Engineer: A helix-borne tyrosine stands out among the basic side chains of this site, on an HxlR family transcriptional regulator from the Terrabacteria group.

The target sequence is: MVLKEKSTWVIQENDCEVCSIEKALDAVGGKWSFLVIRELFHEAKRYGELKRSIQRISPKSLAATLRHLEDNGIIQRTVHPTTPPMVEYALTEKGNELRPAIYAMKAWGQHWESKSN

The starting minibinder, 75 residues long, is: SEARRLARRFRFLLRRLRAGEVPEEEVASVGRRFLALVSDDEDERRFFESILENGVVSEVIEVGEDFVDEYEREQ

This is the structural model for those sequences.
């Protein structure tokens, strides 16, 4: 018999919805995170490939961004046992599911940029 | 300066690591000292630690040279 999770649910649902938005923002991070994720939509990449493909990103920003995204389960590192071994970064399933959200934000920004001018 | 001297030593050791001429532990020690002097970002230092922990020589070299290149570019 399941009893009275509804009062907790109502308060927690409102708090959980806000927490879910905050958790998503925390998991992604700042602007460099979006650029890294975008670069990985197509294929896994090595550190140097990301560094070269993201204009103006510093080693500090890239390192911090990769650490952050890995900590939040958005990307993963894969060690390939080639000769010599190499490491690639790829989106996880969690990371790939950000694609629709990123495109929605892009569409919103394009729409309102036209109107504000 | 001490940071400049460590940068030169770190680059030298990274080159030798590529040639298999030094143990990774020696490179790691100098790299940590270098970042302790020039980095104020904990995530940057944690990233480098995770690279060292995995022990993949090619990544250590690629990341290490990038950090040194950026430092030298700023000088």
């Amino acid at each position: 018999m399941v009893l009275k999770e509804k009062s907790t649910w109502v308060i927690q649902e409102n708090d959980c919805e806000v927490c879910s938005i905050e958790k998503a923002l925390d998991a992604v991070g700042g602007k460099w995170s979006f650029l890294v994720i975008r670069e990985l939509f197509h294929e896994a990449k090595r550190y140097g490939e990301l560094k070269r493909s993201i204009q103006r990103i510093s080693p500090k920003s890239l390192a911090a961004t990769l650490r952050h995204l890995e900590d939040n389960g958005i990307i993963q590192r894969t060690v390939h046992p080639t000769t010599p071994p190499m490491v690639e970064y790829a989106l996880t399933e969690k990371g790939n599911e950000l694609r629709p959200a990123i495109y929605a934000m892009k569409a919103w920004g394009q729409h309102w940029e036209s109107k504000s001018n | 300066s001490e940071a400049r001297r460590l940068a030169r030593r770190f680059r030298f050791l990274l080159r030798r690591l590529r040639a298999g001429e030094v143990p990774e532990e020696e490179v790691a020690s100098v790299g940590r000292r270098f970042l302790a002097l020039v980095s104020d970002d904990e995530d940057e230092r944690r990233f480098f630690e995770s690279i060292l922990e995995n022990g993949v020589v090619s990544e250590v070299i690629e990341v290490g040279e990038d950090f040194v290149d950026e430092y030298e570019r700023e000088q």

Analyst: That is the target's Tyr47, which meets helices 3 and 4 of the binder. Every structure and binding outcome here is a computer prediction, with nothing measured. Each variant is compared with the parent sequence, meaning the best design so far.

Engineer: What does E59I do in binder helix 4?

Analyst: Predicted binding is greatly reduced. The binder's Glu59 forms a salt bridge with target Arg77, hydrogen-bonds to Tyr89 and rests against Val87. Isoleucine can make neither polar interaction, a plausible cause, though the variant cannot be placed reliably on the target.

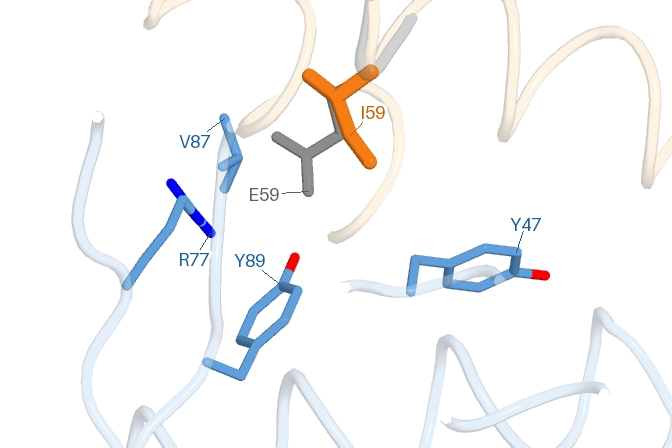
E59I beside target Tyr47, Arg77, Val87 and Tyr89, with the old side chain gray, the new one orange and target residues blue. These views use one predicted model apiece and draw its polar contacts as dashes; some don't hold up in repeat predictions, and the text doesn't count them.

Engineer: And I51V, in helix 3?

Analyst: The calculation favors it, so it joins the parent sequence. Isoleucine only grazes target Arg77 and Tyr89, and the smaller valine just brushes Arg77. Such faint contacts don't explain the gain.

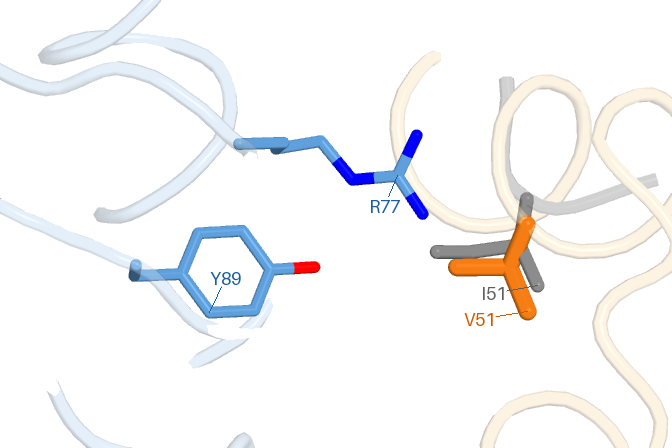
I51V with target Arg77 and Tyr89.

Engineer: What about E74R, near the end of helix 4?

Analyst: Predicted binding is essentially unchanged, and Glu74 stays. Neither side chain holds a lasting contact with the target, which probably explains why reversing the charge matters little.

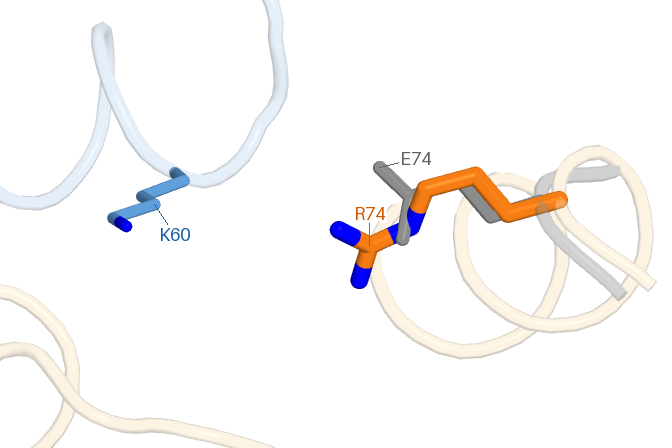
E74R with target Lys60.

Engineer: How do L35M in helix 2 and F67L in helix 4 fare together?

Analyst: This variant is expected to be a stronger binder, and both substitutions carry forward. Position 35 has no stable target contact either way. Phe67 lies against target Pro59 and Ala63, while leucine keeps only Pro59. Binder Glu62 trades its contacts with target Gly48 for a salt bridge to Arg52, and binder Glu70 gains packing and a backbone hydrogen bond at target Lys60. Binder Asp66 stops leaning on target Lys51. The smaller leucine may let helix 4 settle differently, but neither substitution is tested alone.

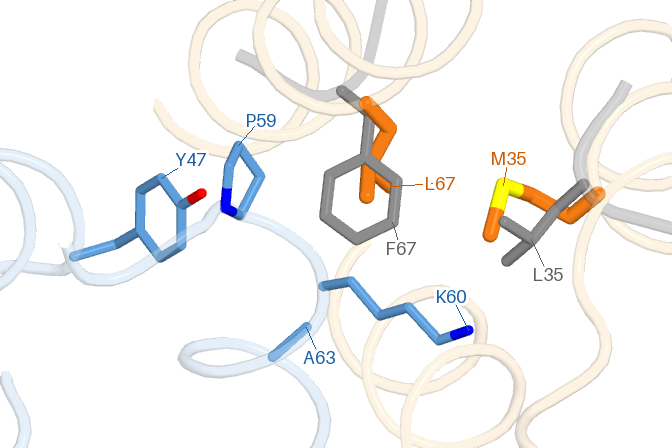
F67L and L35M with target Tyr47, Pro59, Lys60 and Ala63.

Engineer: What happens with D40Q, in the loop before helix 3?

Analyst: It is disfavored by the calculation. Asp40 pairs with target Lys60 in a salt bridge, whereas neutral glutamine finds no steady partner. The negative charge appears useful here.

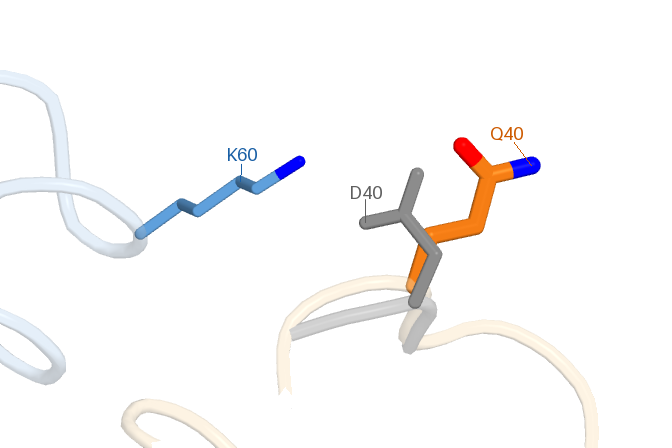
D40Q with target Lys60.

Engineer: And N54S, in helix 3?

Analyst: Predicted binding improves, and the parent sequence takes on Ser54. Asparagine sits against target Val79, while serine hydrogen-bonds to target Arg77, which gives up its bond to the backbone of binder Ser50. The short hydroxyl side chain may offer that arginine a better-placed partner.

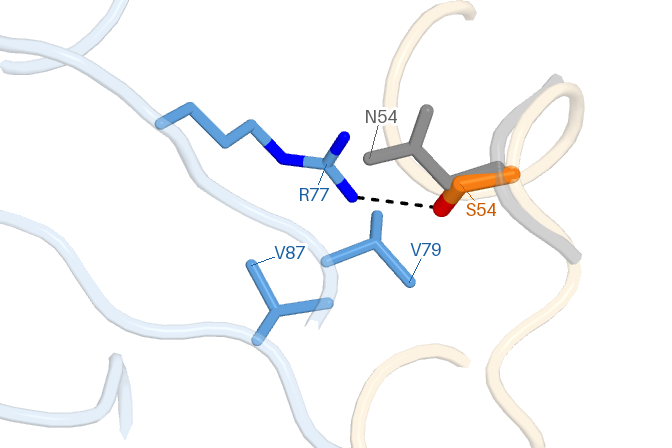
N54S with target Arg77, Val79 and Val87.

Engineer: What does R46E do in the same helix?

Analyst: It leaves predicted binding about level, so the arginine remains. Binder Arg46 forms a salt bridge with target Asp71 but lies against the similarly charged Arg67. Glutamate reverses the arrangement, pairing with Arg67 while sitting near Asp71. Each has an attraction and a repulsion, which may balance.

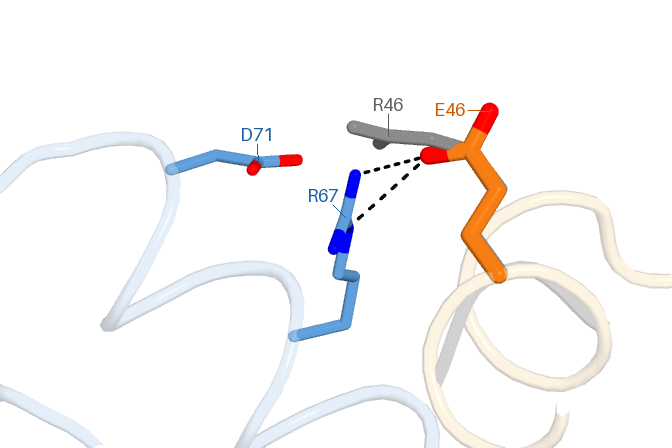
R46E with target Arg67 and Asp71.

Engineer: How about its neighbor, with F47I?

Analyst: A much weaker binder is expected. The binder's Phe47 nestles among target Tyr47, Ala63, Leu66, Arg67 and Tyr89. The isoleucine variant has no trustworthy bound arrangement, so I can only infer that a shorter, branched side chain fails to fill the ring's space.

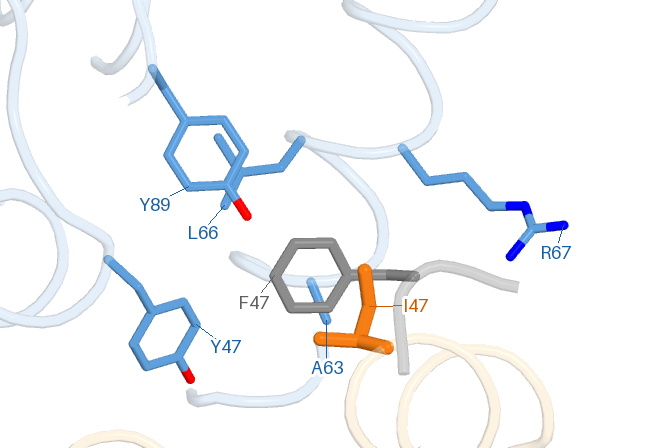
F47I with target Tyr47, Ala63, Leu66, Arg67 and Tyr89.

Engineer: And F47N?

Analyst: The calculation strongly disfavors it too. Asparagine retains only target Ala63. Binder Glu62 leaves target Tyr47 and Arg52 for the target's Arg46, and binder Glu70 loses its packing against target Lys60. With both a hydrophobic and a polar replacement faring badly, this pocket seems to prefer a large aromatic ring.

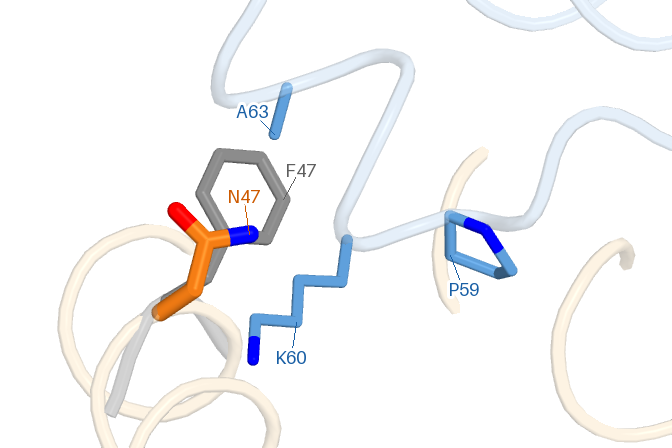
F47N with target Pro59, Lys60 and Ala63, the old binder overlaid on the new pose.

Engineer: What comes of V56M, in the loop between helices 3 and 4?

Analyst: Predicted binding drops sharply. Valine fits against target Pro85, Met86 and Val87. Methionine keeps Val87 but exchanges the others for Val79, and binder Ser50 loses its hydrogen bond to target Arg67. Both side chains are hydrophobic, so valine's compact shape is probably what matters.

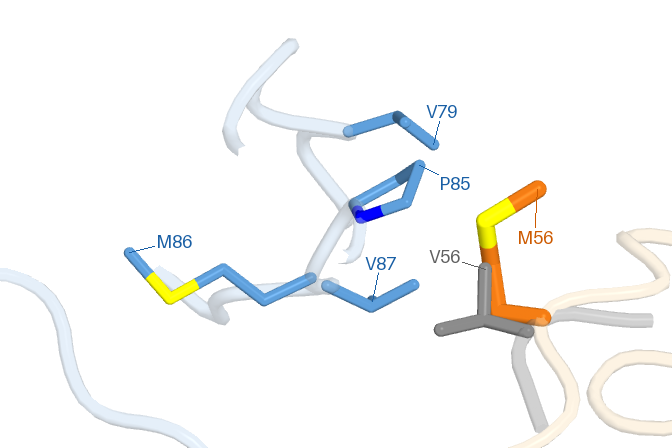
V56M with target Val79, Pro85, Met86 and Val87.

Engineer: Back in helix 3, what about R46H?

Analyst: The calculation has no real preference, and the parent sequence stands. Histidine still lies against target Arg67 and adds a hydrogen bond to it through its own backbone. The salt bridge to target Asp71 disappears, but so does the repulsion from Arg67, apparently another even trade.

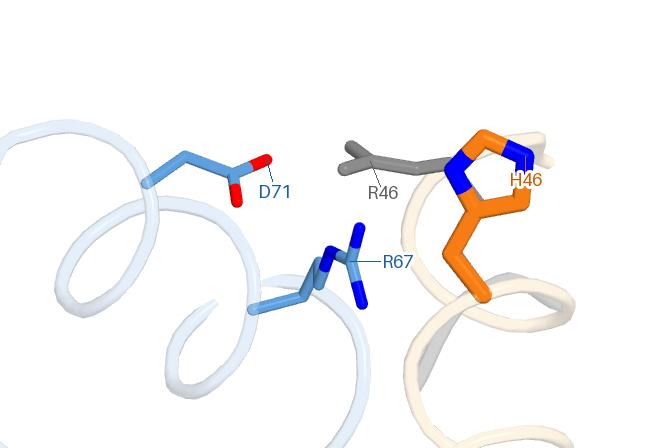
R46H with target Arg67 and Asp71.

Engineer: What do D66N and E70M do together in helix 4?

Analyst: The pair is expected to bind far more weakly. Asn66 stays against target Tyr47 and Pro59 but lacks aspartate's hydrogen bond to the tyrosine. Met70 still touches target Pro59 and Lys60, without glutamate's hydrogen bonds to Ser58 and the Lys60 backbone. Binder Glu62 also slips off target Tyr47. The lost polar bonds may be responsible, though the effects of the two substitutions can't be separated.

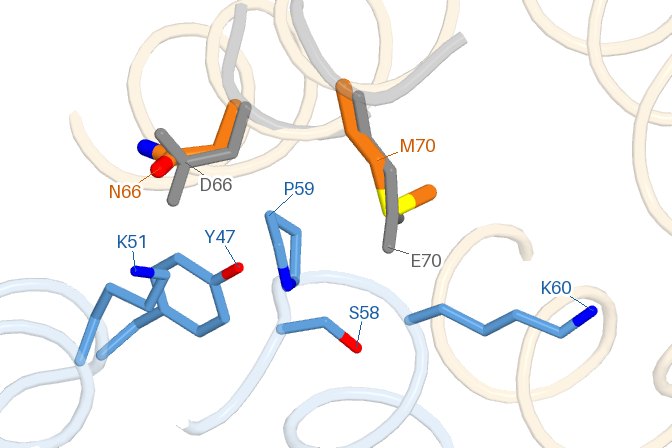
D66N and E70M with target Tyr47, Lys51, Ser58, Pro59 and Lys60.

Engineer: And E44F, in helix 3?

Analyst: Predicted binding is reduced. Phenylalanine keeps glutamate's contact with target Lys60 and adds Ala63, but the lysine changes partners. It gains a hydrogen bond to the backbone of binder Val38 while losing the binder's Asp40 salt bridge, Asp41 packing and Glu70 hydrogen bond. Disturbing that acidic cluster likely costs more than the ring adds.

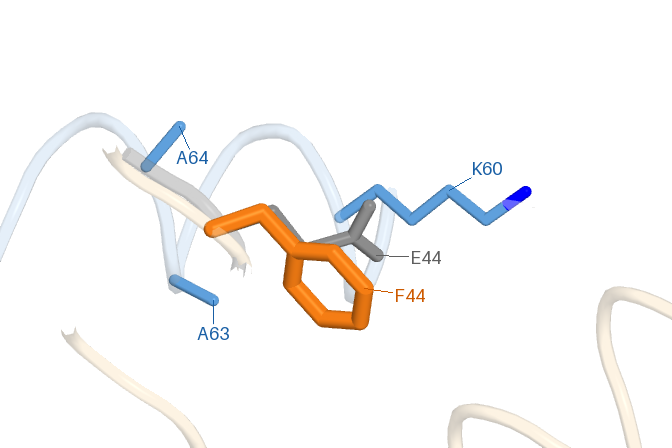
E44F with target Lys60, Ala63 and Ala64.

Engineer: How does D43F fare, one position earlier?

Analyst: It is expected to bind about as well as the parent sequence, and isn't kept. Both side chains touch target Ala64 and Arg67. Phenylalanine also reaches target His68 and removes a negative charge near Asp71. The contacts leave it unclear why that brings no benefit.

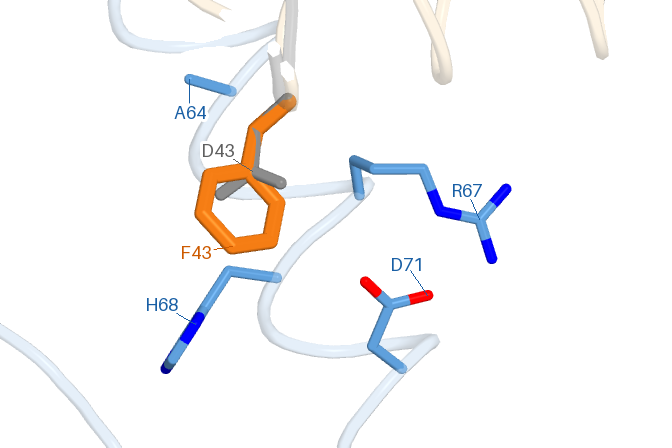
D43F with target Ala64, Arg67, His68 and Asp71.

Engineer: What about E70D, in helix 4?

Analyst: Predicted binding holds roughly steady, and Glu70 stays. The shorter aspartate keeps target Pro59 but loses the contacts with Ser58 and Lys60, hydrogen bonds included. Those bonds therefore look dispensable. The earlier double substitution may instead have suffered from changing binder Asp66 or from removing negative charge.

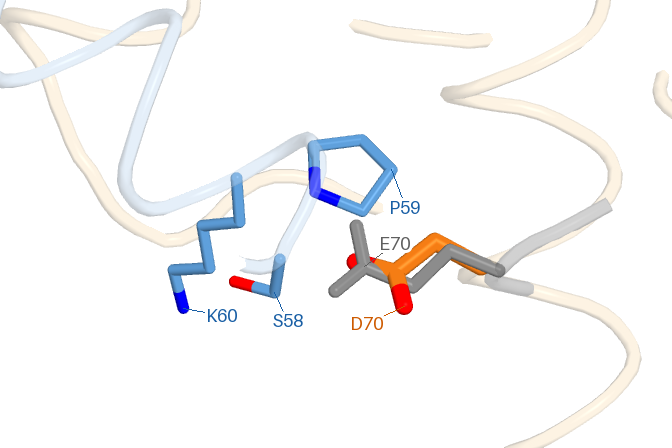
E70D with target Ser58, Pro59 and Lys60.

Engineer: And E59K, earlier in that helix?

Analyst: It is heavily disfavored by the calculation. No dependable bound structure emerges. Lysine would put a positive charge where glutamate pairs with target Arg77 and bonds to Tyr89, presumably turning attraction into repulsion.

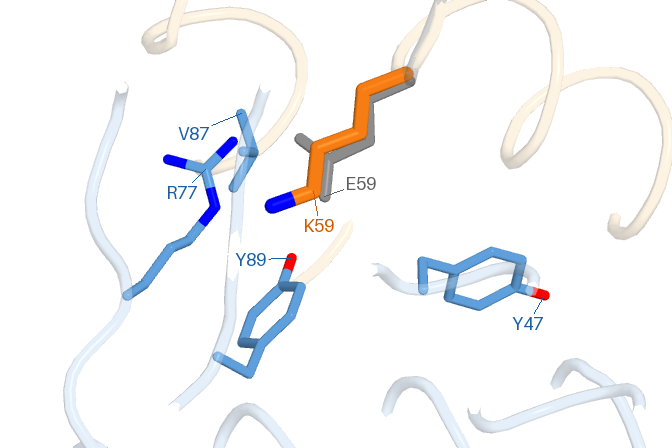
E59K overlaid on the earlier design's pose, with target Tyr47, Arg77, Val87 and Tyr89.

Engineer: What happens when E59I is combined with R73H, also in helix 4?

Analyst: Predicted binding falls steeply. Ile59 rests on target Tyr47 and Val87, without the polar links to Arg77 and Tyr89. Binder Arg73 only skims target Pro59, and histidine makes no lasting contact. Binder Asp66 gains packing and a salt bridge with target Lys51, but binder Ser50, Ser54 and Glu62 lose their bonds to target Arg67, Arg77 and Arg52, respectively. E59I is the likelier cause, given its effect alone on the starting design.

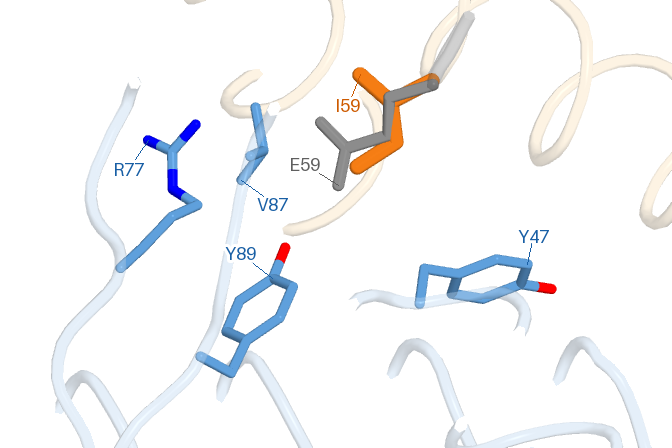
E59I with target Tyr47, Arg77, Val87 and Tyr89.

Engineer: Which design comes out best overall?

Analyst: The one carrying L35M, I51V, N54S and F67L. It is expected to be a much stronger binder than the starting design, and its interface is modelled with confidence.

Its sequence is: SEARRLARRFRFLLRRLRAGEVPEEEVASVGRRFMALVSDDEDERRFFESVLESGVVSEVIEVGEDLVDEYEREQ

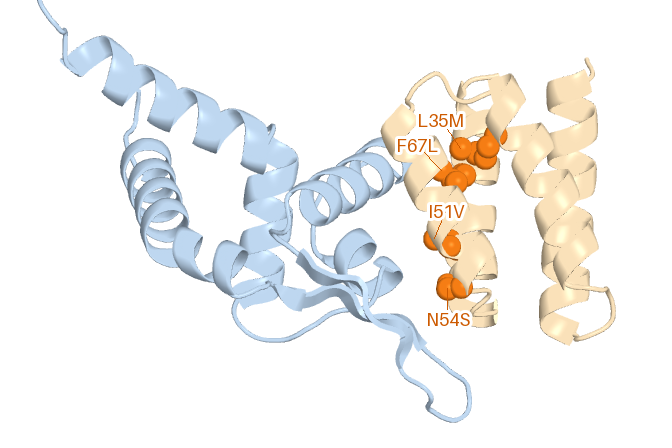
The whole final complex, with the target pale blue, the binder pale orange and side chains that differ from the start as orange spheres.

Engineer: So what does this target want from a binder?

Analyst: The predictions favor three anchors on the binder: aromatic Phe47 in the pocket lined by target Tyr47 and Tyr89, compact Val56 against target Pro85 through Val87, and acidic Glu59 facing target Arg77 and Tyr89. Around them, they favor the binder's acidic Asp40 and Glu44 near target Lys60, and its small Val51 and Ser54 near target Arg77. Binder Leu67 with Met35, and Asp66 bonded to target Tyr47, also look useful, though that evidence comes from paired substitutions.

Binder positions 43, 46, 70 and 74 tolerate the single substitutions tried. The predictions argue against losing the ring at 47, lengthening the side chain at 56, placing a hydrophobic or positive residue at 59, or breaking the salt bridge to target Lys60.